The target is the phage gp6-like head-tail connector protein from Anaeromyxobacter.

Target sequence: MATLASLTDLKGYLGITAAAEDALLSRLLTGSSDFLEKATGRTFAAEGHTGTFDGDDSRLLFPTHTPILSVTSLTVDGRTITERGSWDAEGFVVRPYYLELSSGLCFTRGLANVGLQYSAGFETVPGDVQQAVITLSALAYKERTRVGVLSNTVQGEAFSYQTLTLPQSVQSVVDAWRVLL

Starting binder: MKSEKYFDKTVRKLLRKLYIELIRYLDADNNGDSDVEKHLKRIIKLLRKLPRRTDFEEFKEYAERLASKKPMTPEREEEIGRLIIRFRKLIRQ

A model of the two together, with the target as the first chain:
Amino acid sequence: MATLASLTDLKGYLGITAAAEDALLSRLLTGSSDFLEKATGRTFAAEGHTGTFDGDDSRLLFPTHTPILSVTSLTVDGRTITERGSWDAEGFVVRPYYLELSSGLCFTRGLANVGLQYSAGFETVPGDVQQAVITLSALAYKERTRVGVLSNTVQGEAFSYQTLTLPQSVQSVVDAWRVLL
Amino acid sequence: MKSEKYFDKTVRKLLRKLYIELIRYLDADNNGDSDVEKHLKRIIKLLRKLPRRTDFEEFKEYAERLASKKPMTPEREEEIGRLIIRFRKLIRQ
């Protein structure tokens, strides 16, 4: 899974210039990114998807993953529908949360007769989400070292984000982005 | 629980009406159709008619947010799309 913030930015936040802990910091970024997406119910990283849907005789198609960034292909009953190049062309228009067909076309009623290959997510991860992931990753890093393990056992490697008390700044971002509905 | 997924015919009819009106609302907004407010008012009315159930509480609360008469925003567009997906799933149970 792609991280929601860069390793370079996390290292800058922590004041770390050496590469010795890059693997650890990268794992923390992945964990924090996953936590944030699960806590909000959103997918922030842009990804490709392939899906099939049932036609309902309407002009609108609501795919599973949004917001839609681009469409590679759309088929209805095996026939390719092209993206409109102009206001008067026949085809589909991409809106952030659904596809719209031009007048004269519809998603003909059927079972699994609409094929869609598309990209969905955020083109750029929002800045507050990026900072929240950095803050959470930095906290996870500091809590590992703050345990002060003097033994040969590296127990901090099994860090659980579920036991963290979230900083107010992170909680505010979670609340702001939480999916309603 | 299986009792939560079983809907009587009256509730299923309500869910289908909501599904259709939500789609019509987005279509009207996209086309600058003067009927957009009519569809919105109908959606609010239908959401309020949903029976009192734990799984419907958020929909009834959303009706009150829609009644605040805010214009269509990207956030509202996303919310309506999510409702359409949720109702599609509920109708097919």

All structures and binding outcomes here are computed predictions, with nothing measured in an experiment.

What happens if the binder's lysine 2 changes to asparagine, glutamate 75 to leucine and glutamate 77 to glutamine? Only Glu77, on helix 4, has steady contacts, touching the target's Tyr97 and hydrogen bonding to Tyr98.

Result: Predicted binding is stronger, and this design becomes the reference for the next round. The binder shifts, Leu75 meets the target's Arg42 and Trp177, and Gln77 keeps only Tyr97. The new hydrophobic contact may outweigh some lost polar bonds, but no single change can be credited.

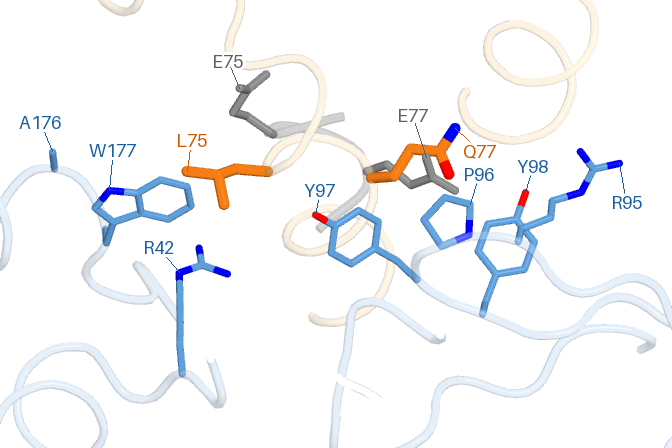
Glutamate 75 to leucine and glutamate 77 to glutamine, old side chains gray and new ones orange, with target residues including Arg42, Tyr97 and Trp177 in blue. Only one of the repeated predictions is pictured each time, with dashes for its possible hydrogen bonds; a bond that most other predictions lack is treated as absent in the text.

How about asparagine 30 to alanine, glutamate 78 to threonine and isoleucine 85 to leucine? Asn30, on helix 1, hydrogen bonds to the target's Tyr98. On helix 4, Glu78 forms a salt bridge with the target's Arg42, and Ile85 touches its Phe62.

Result: The design scores far below the reference, with no reliable placement on the target. Removing both polar partners may be responsible.

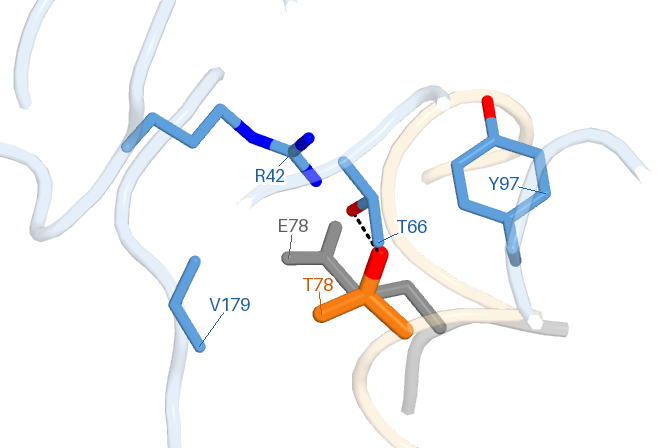
Glutamate 78 to threonine, with the target's Arg42 and Tyr97.

What about leucine 75 to methionine, glutamate 78 to tyrosine and arginine 92 to glutamate? Leu75 and Glu78 both contact the target's Arg42, while Arg92 sits near its similarly charged Arg109.

Result: The modelled interface deteriorates. Met75 keeps the leucine's contacts, Tyr78 touches the target's Tyr97 and Val179, and Glu92 pairs with its Arg109. These gains perhaps fail to repay the lost salt bridge to Arg42.

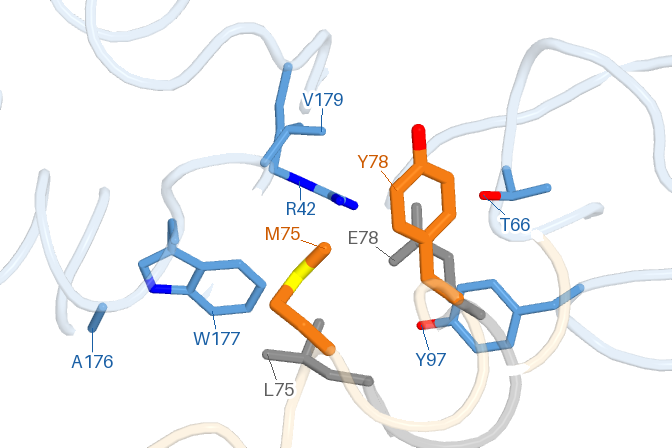
Glutamate 78 to tyrosine and leucine 75 to methionine, with the target's Arg42, Tyr97 and Trp177.

What does lysine 69 to glutamine do? This binder loop residue has no steady contact with the target.

Result: The variant is expected to be a weaker binder. Gln69 makes no steady contact either, so the contacts leave this unexplained.

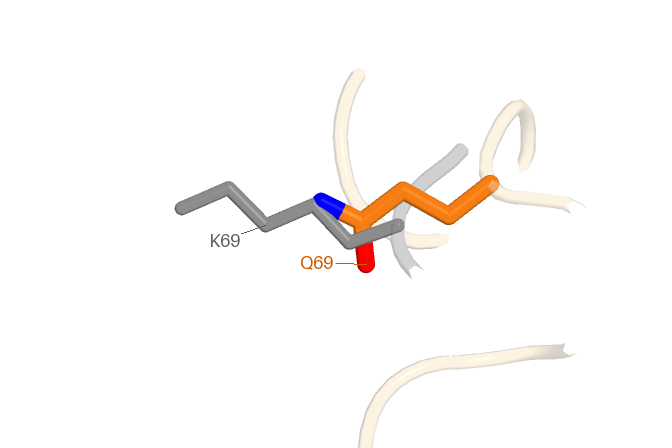
Lysine 69 to glutamine, with no target residue close enough to draw.

And arginine 82 to leucine? From helix 4, Arg82 rests against the target's Val179 and Leu181.

Result: Predicted binding is weaker. Leu82 keeps Val179 but loses Leu181, suggesting that arginine's reach matters even among hydrophobic neighbours.

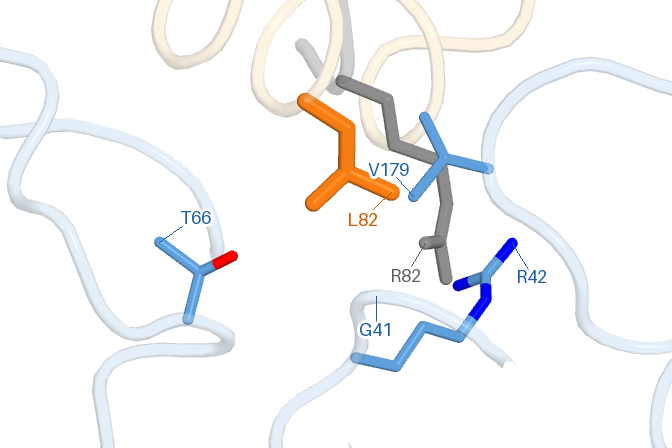
Arginine 82 to leucine, with the target's Gly41, Arg42 and Val179.

What follows from proline 74 to alanine, arginine 82 to glutamate and arginine 88 to methionine? Pro74's backbone hydrogen bonds to the target's Tyr97, Arg82 touches its Val179 and Leu181, and Arg88 pairs with its Asp56.

Result: The modelled interface deteriorates sharply, and the binder's position becomes uncertain. Losing Arg82's reach and Arg88's salt bridge could both contribute.

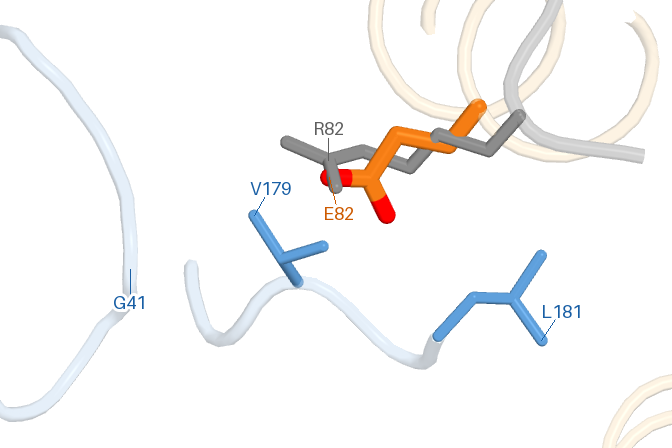
Arginine 82 to glutamate, with the target's Val179 and Leu181.

How does the binder respond to glutamate 58 to aspartate, glutamine 77 to serine and arginine 92 to lysine? Glu58, on helix 3, touches the target's Leu181, Gln77 touches its Tyr97, and Arg92 lies near its Arg109.

Result: It scores far below the reference and finds no dependable binding position. Charges are preserved, so the shorter side chains may be at fault.

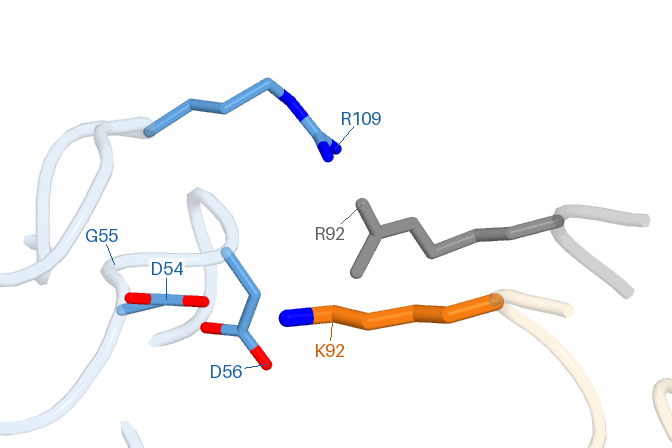
Arginine 92 to lysine, with the target's Asp54, Asp56 and Arg109.

What about lysine 5 to proline? Lys5 lies in a loop near the binder's N terminus, without a steady target contact.

Result: Predicted binding is weaker. Pro5 also stays off the target, and the contacts offer no reason for the drop.

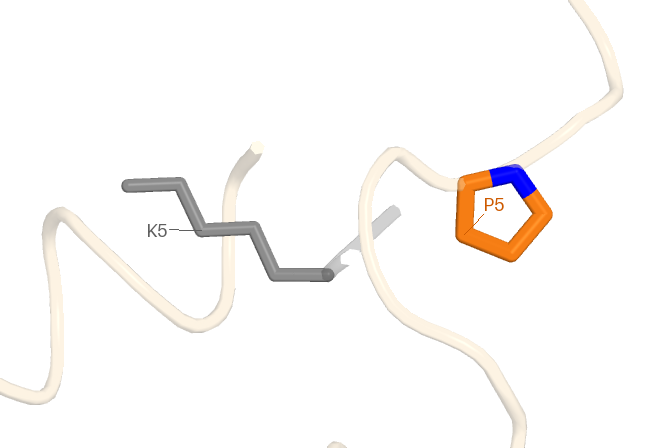
Lysine 5 to proline, with no target residue near enough to show.

What comes of leucine 26 to phenylalanine? Leu26, on helix 1, sits against the target's Phe62 and Tyr98.

Result: This is expected to be a much stronger binder, and it becomes the reference. Phe26 keeps both aromatic neighbours and adds the target's Leu60, probably because a broad ring covers this hydrophobic patch more fully. The binder shifts, and its Asp27 regains a salt bridge to the target's Arg59 that was lost in the first round.

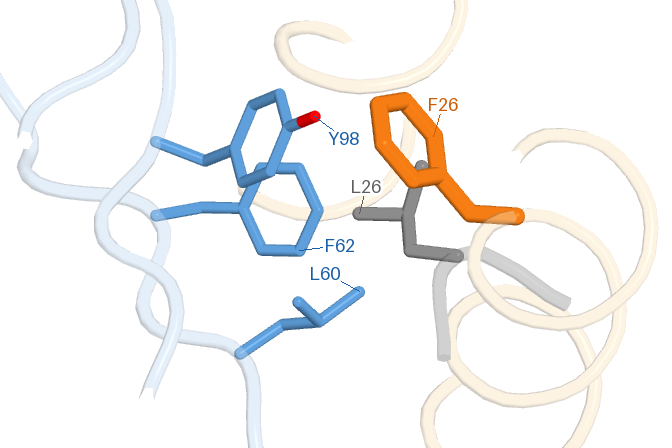
Leucine 26 to phenylalanine, with the target's Leu60, Phe62 and Tyr98.

What does glutamate 78 to aspartate do? Glu78 pairs with the target's Arg42 and leans on its Tyr97.

Result: The design scores below the reference. Asp78 retains both contacts, so the cause is unclear, though the shorter side chain may make them with poorer geometry.

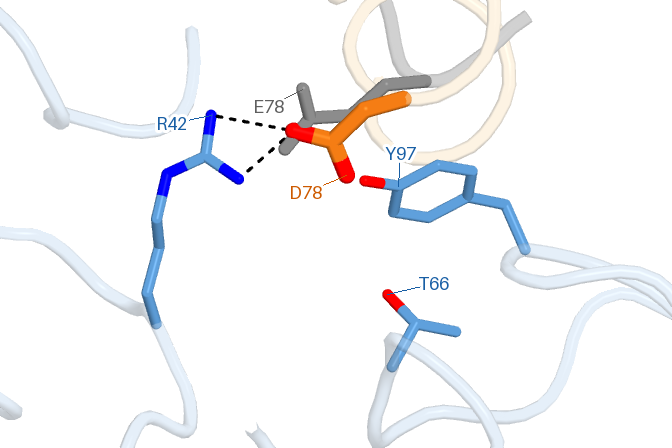
Glutamate 78 to aspartate, with the target's Arg42 and Tyr97.

How about phenylalanine 26 to leucine, proline 74 to alanine and glycine 81 to histidine? Phe26 covers the target's Leu60, Phe62 and Tyr98. On helix 4, Pro74 grazes the target's Tyr97 and Gly81 its Phe62.

Result: Predicted binding is far weaker, with no settled arrangement. Giving up the ring at 26 probably hurts, though the other changes may too.

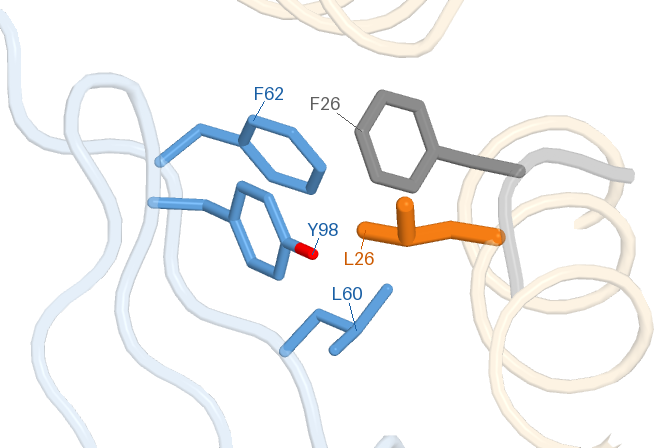
Phenylalanine 26 to leucine, with the target's Leu60, Phe62 and Tyr98.

And proline 51 to serine, glutamate 78 to threonine and glycine 81 to histidine? Pro51 is in a loop with no steady target contact, Glu78 pairs with the target's Arg42, and Gly81 just brushes its Phe62.

Result: The modelled interface deteriorates badly, leaving the binder's placement in doubt. The missing charge at 78 and the added bulk at 81 are both plausible causes.

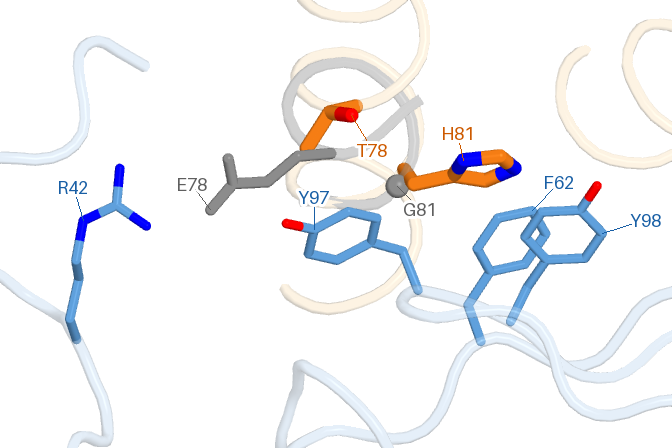
Glutamate 78 to threonine and glycine 81 to histidine, with the target's Arg42 and Phe62.

What happens with isoleucine 20 to tyrosine, glutamine 77 to methionine and glutamate 78 to methionine? Ile20, on helix 1, lightly touches the target's Asp56, Gln77 skims its Tyr97 and Tyr98, and Glu78 pairs with its Arg42.

Result: The variant scores far below the reference and cannot be placed reliably. Methionine cannot form the salt bridge, which may be part of the reason.

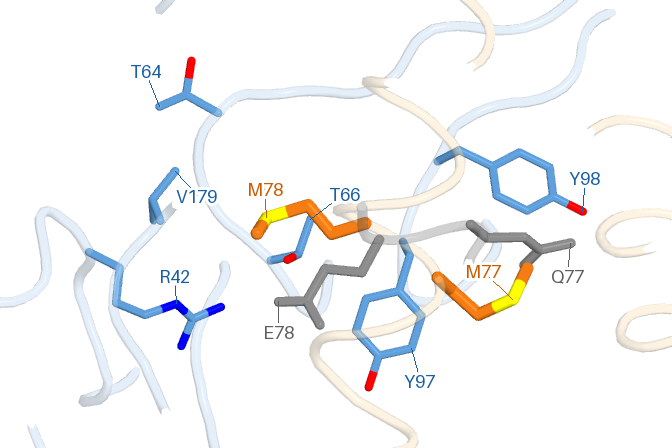
Glutamine 77 and glutamate 78 to methionine, with the target's Arg42, Tyr97 and Tyr98.

What does glycine 81 to histidine do alone? Gly81 makes only glancing contact with the target's Phe62.

Result: Predicted binding is much weaker, again without a trustworthy complex. Glycine's lack of a side chain probably lets helix 4 lie close to the target. This change could by itself account for the large drops in both earlier rounds that included it.

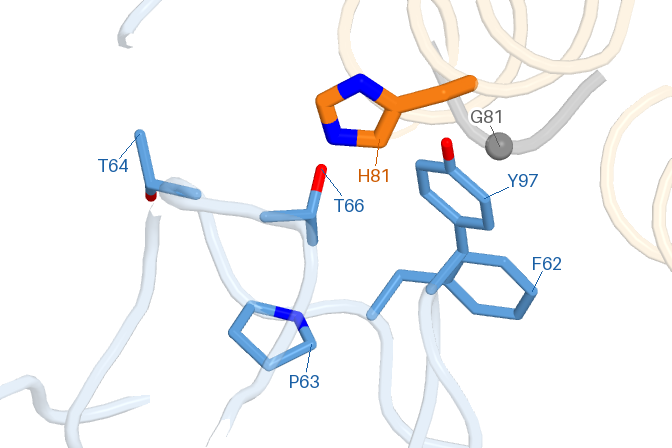
Glycine 81 to histidine, with the target's Phe62, Pro63 and Thr64.

How about methionine 72 to asparagine? Met72 sits in the loop before helix 4 and has no steady target contact.

Result: This is expected to be a far weaker binder, with no clear position on the target. The contacts don't explain it, though methionine might support the binder's own fold.

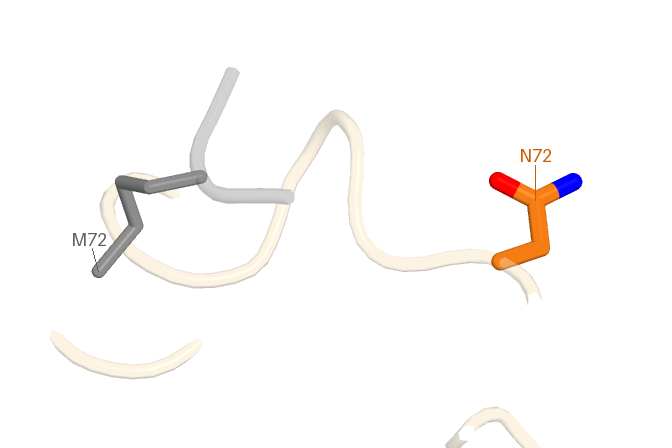
Methionine 72 to asparagine, with no target residue close enough to appear.

What follows from glutamate 58 to isoleucine? In the current reference, this helix 3 residue has no steady target contact.

Result: The modelled interface deteriorates greatly. Ile58 reaches the target's Leu180 and Leu181, but the binder shifts, with Phe26 losing the target's Leu60 and Asp27 its salt bridge to Arg59. The new hydrophobic contact seems to draw helix 1 out of place.

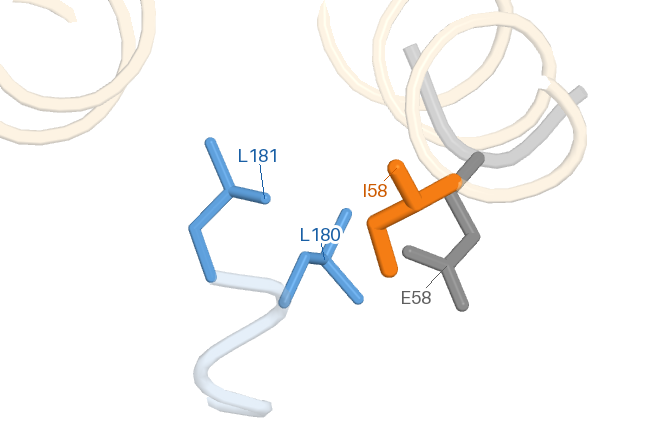
Glutamate 58 to isoleucine, with the target's Leu180 and Leu181.

What about glutamine 77 to isoleucine, arginine 82 to methionine and arginine 88 to phenylalanine? Gln77 skims the target's Tyr97 and Tyr98, while Arg82 and Arg88 now hydrogen bond to the target's backbone at Gly41 and Phe62, respectively.

Result: The design scores far below the reference, and its placement is unreliable. Neither new side chain at 82 or 88 can donate those hydrogen bonds, a likely contributor.

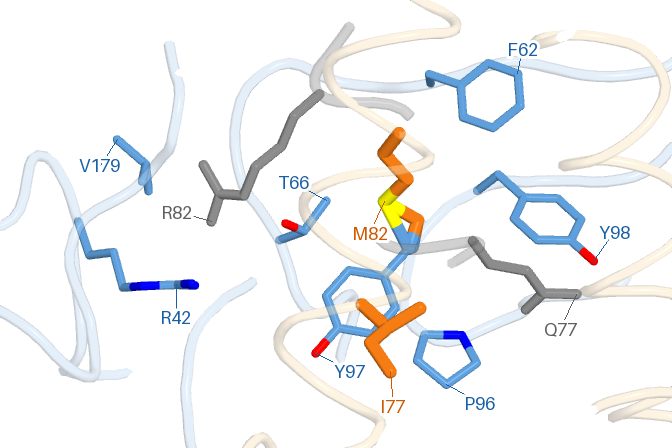
Arginine 82 to methionine and glutamine 77 to isoleucine, with the target's Arg42, Tyr97 and Val179.

The best design is the one from round nine, carrying Asn2, Phe26, Leu75 and Gln77. It is expected to be a much stronger binder than the starting design, and its interface is modelled with confidence.

Final binder: MNSEKYFDKTVRKLLRKLYIELIRYFDADNNGDSDVEKHLKRIIKLLRKLPRRTDFEEFKEYAERLASKKPMTPLRQEEIGRLIIRFRKLIRQ

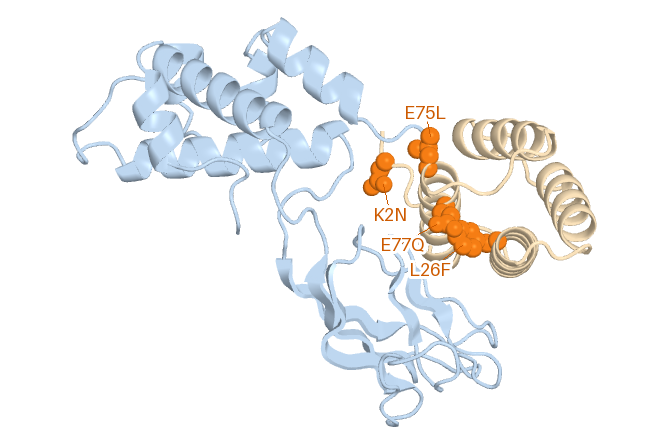
The final complex, target pale blue and binder pale orange, with side chains that differ from the start as orange spheres.

The predictions favor hydrophobic cover for the target's Leu60, Phe62 and Tyr98, above all an aromatic ring at binder position 26, flanked by Ile23, Ile84 and Ile85. The binder's Tyr62 and Leu83 cover the target's Leu181.

Around these contacts, the predictions favor glutamate at 78 facing the target's Arg42, and arginine at 82, long enough to touch its Val179 and hydrogen bond to its backbone. The binder's Asp27, Asn30, Arg88 and Arg92 supply further polar bonds to the target's Arg59, Tyr98, Phe62 backbone and Asp54, though none was changed alone.

They disfavor bulk at binder position 81, shortening 78 or 82, and a hydrophobic gain at 58 that costs helix 1 its contacts. Even the binder's loops call for care, since single changes at 5, 69 and 72 all weaken predicted binding without touching the target.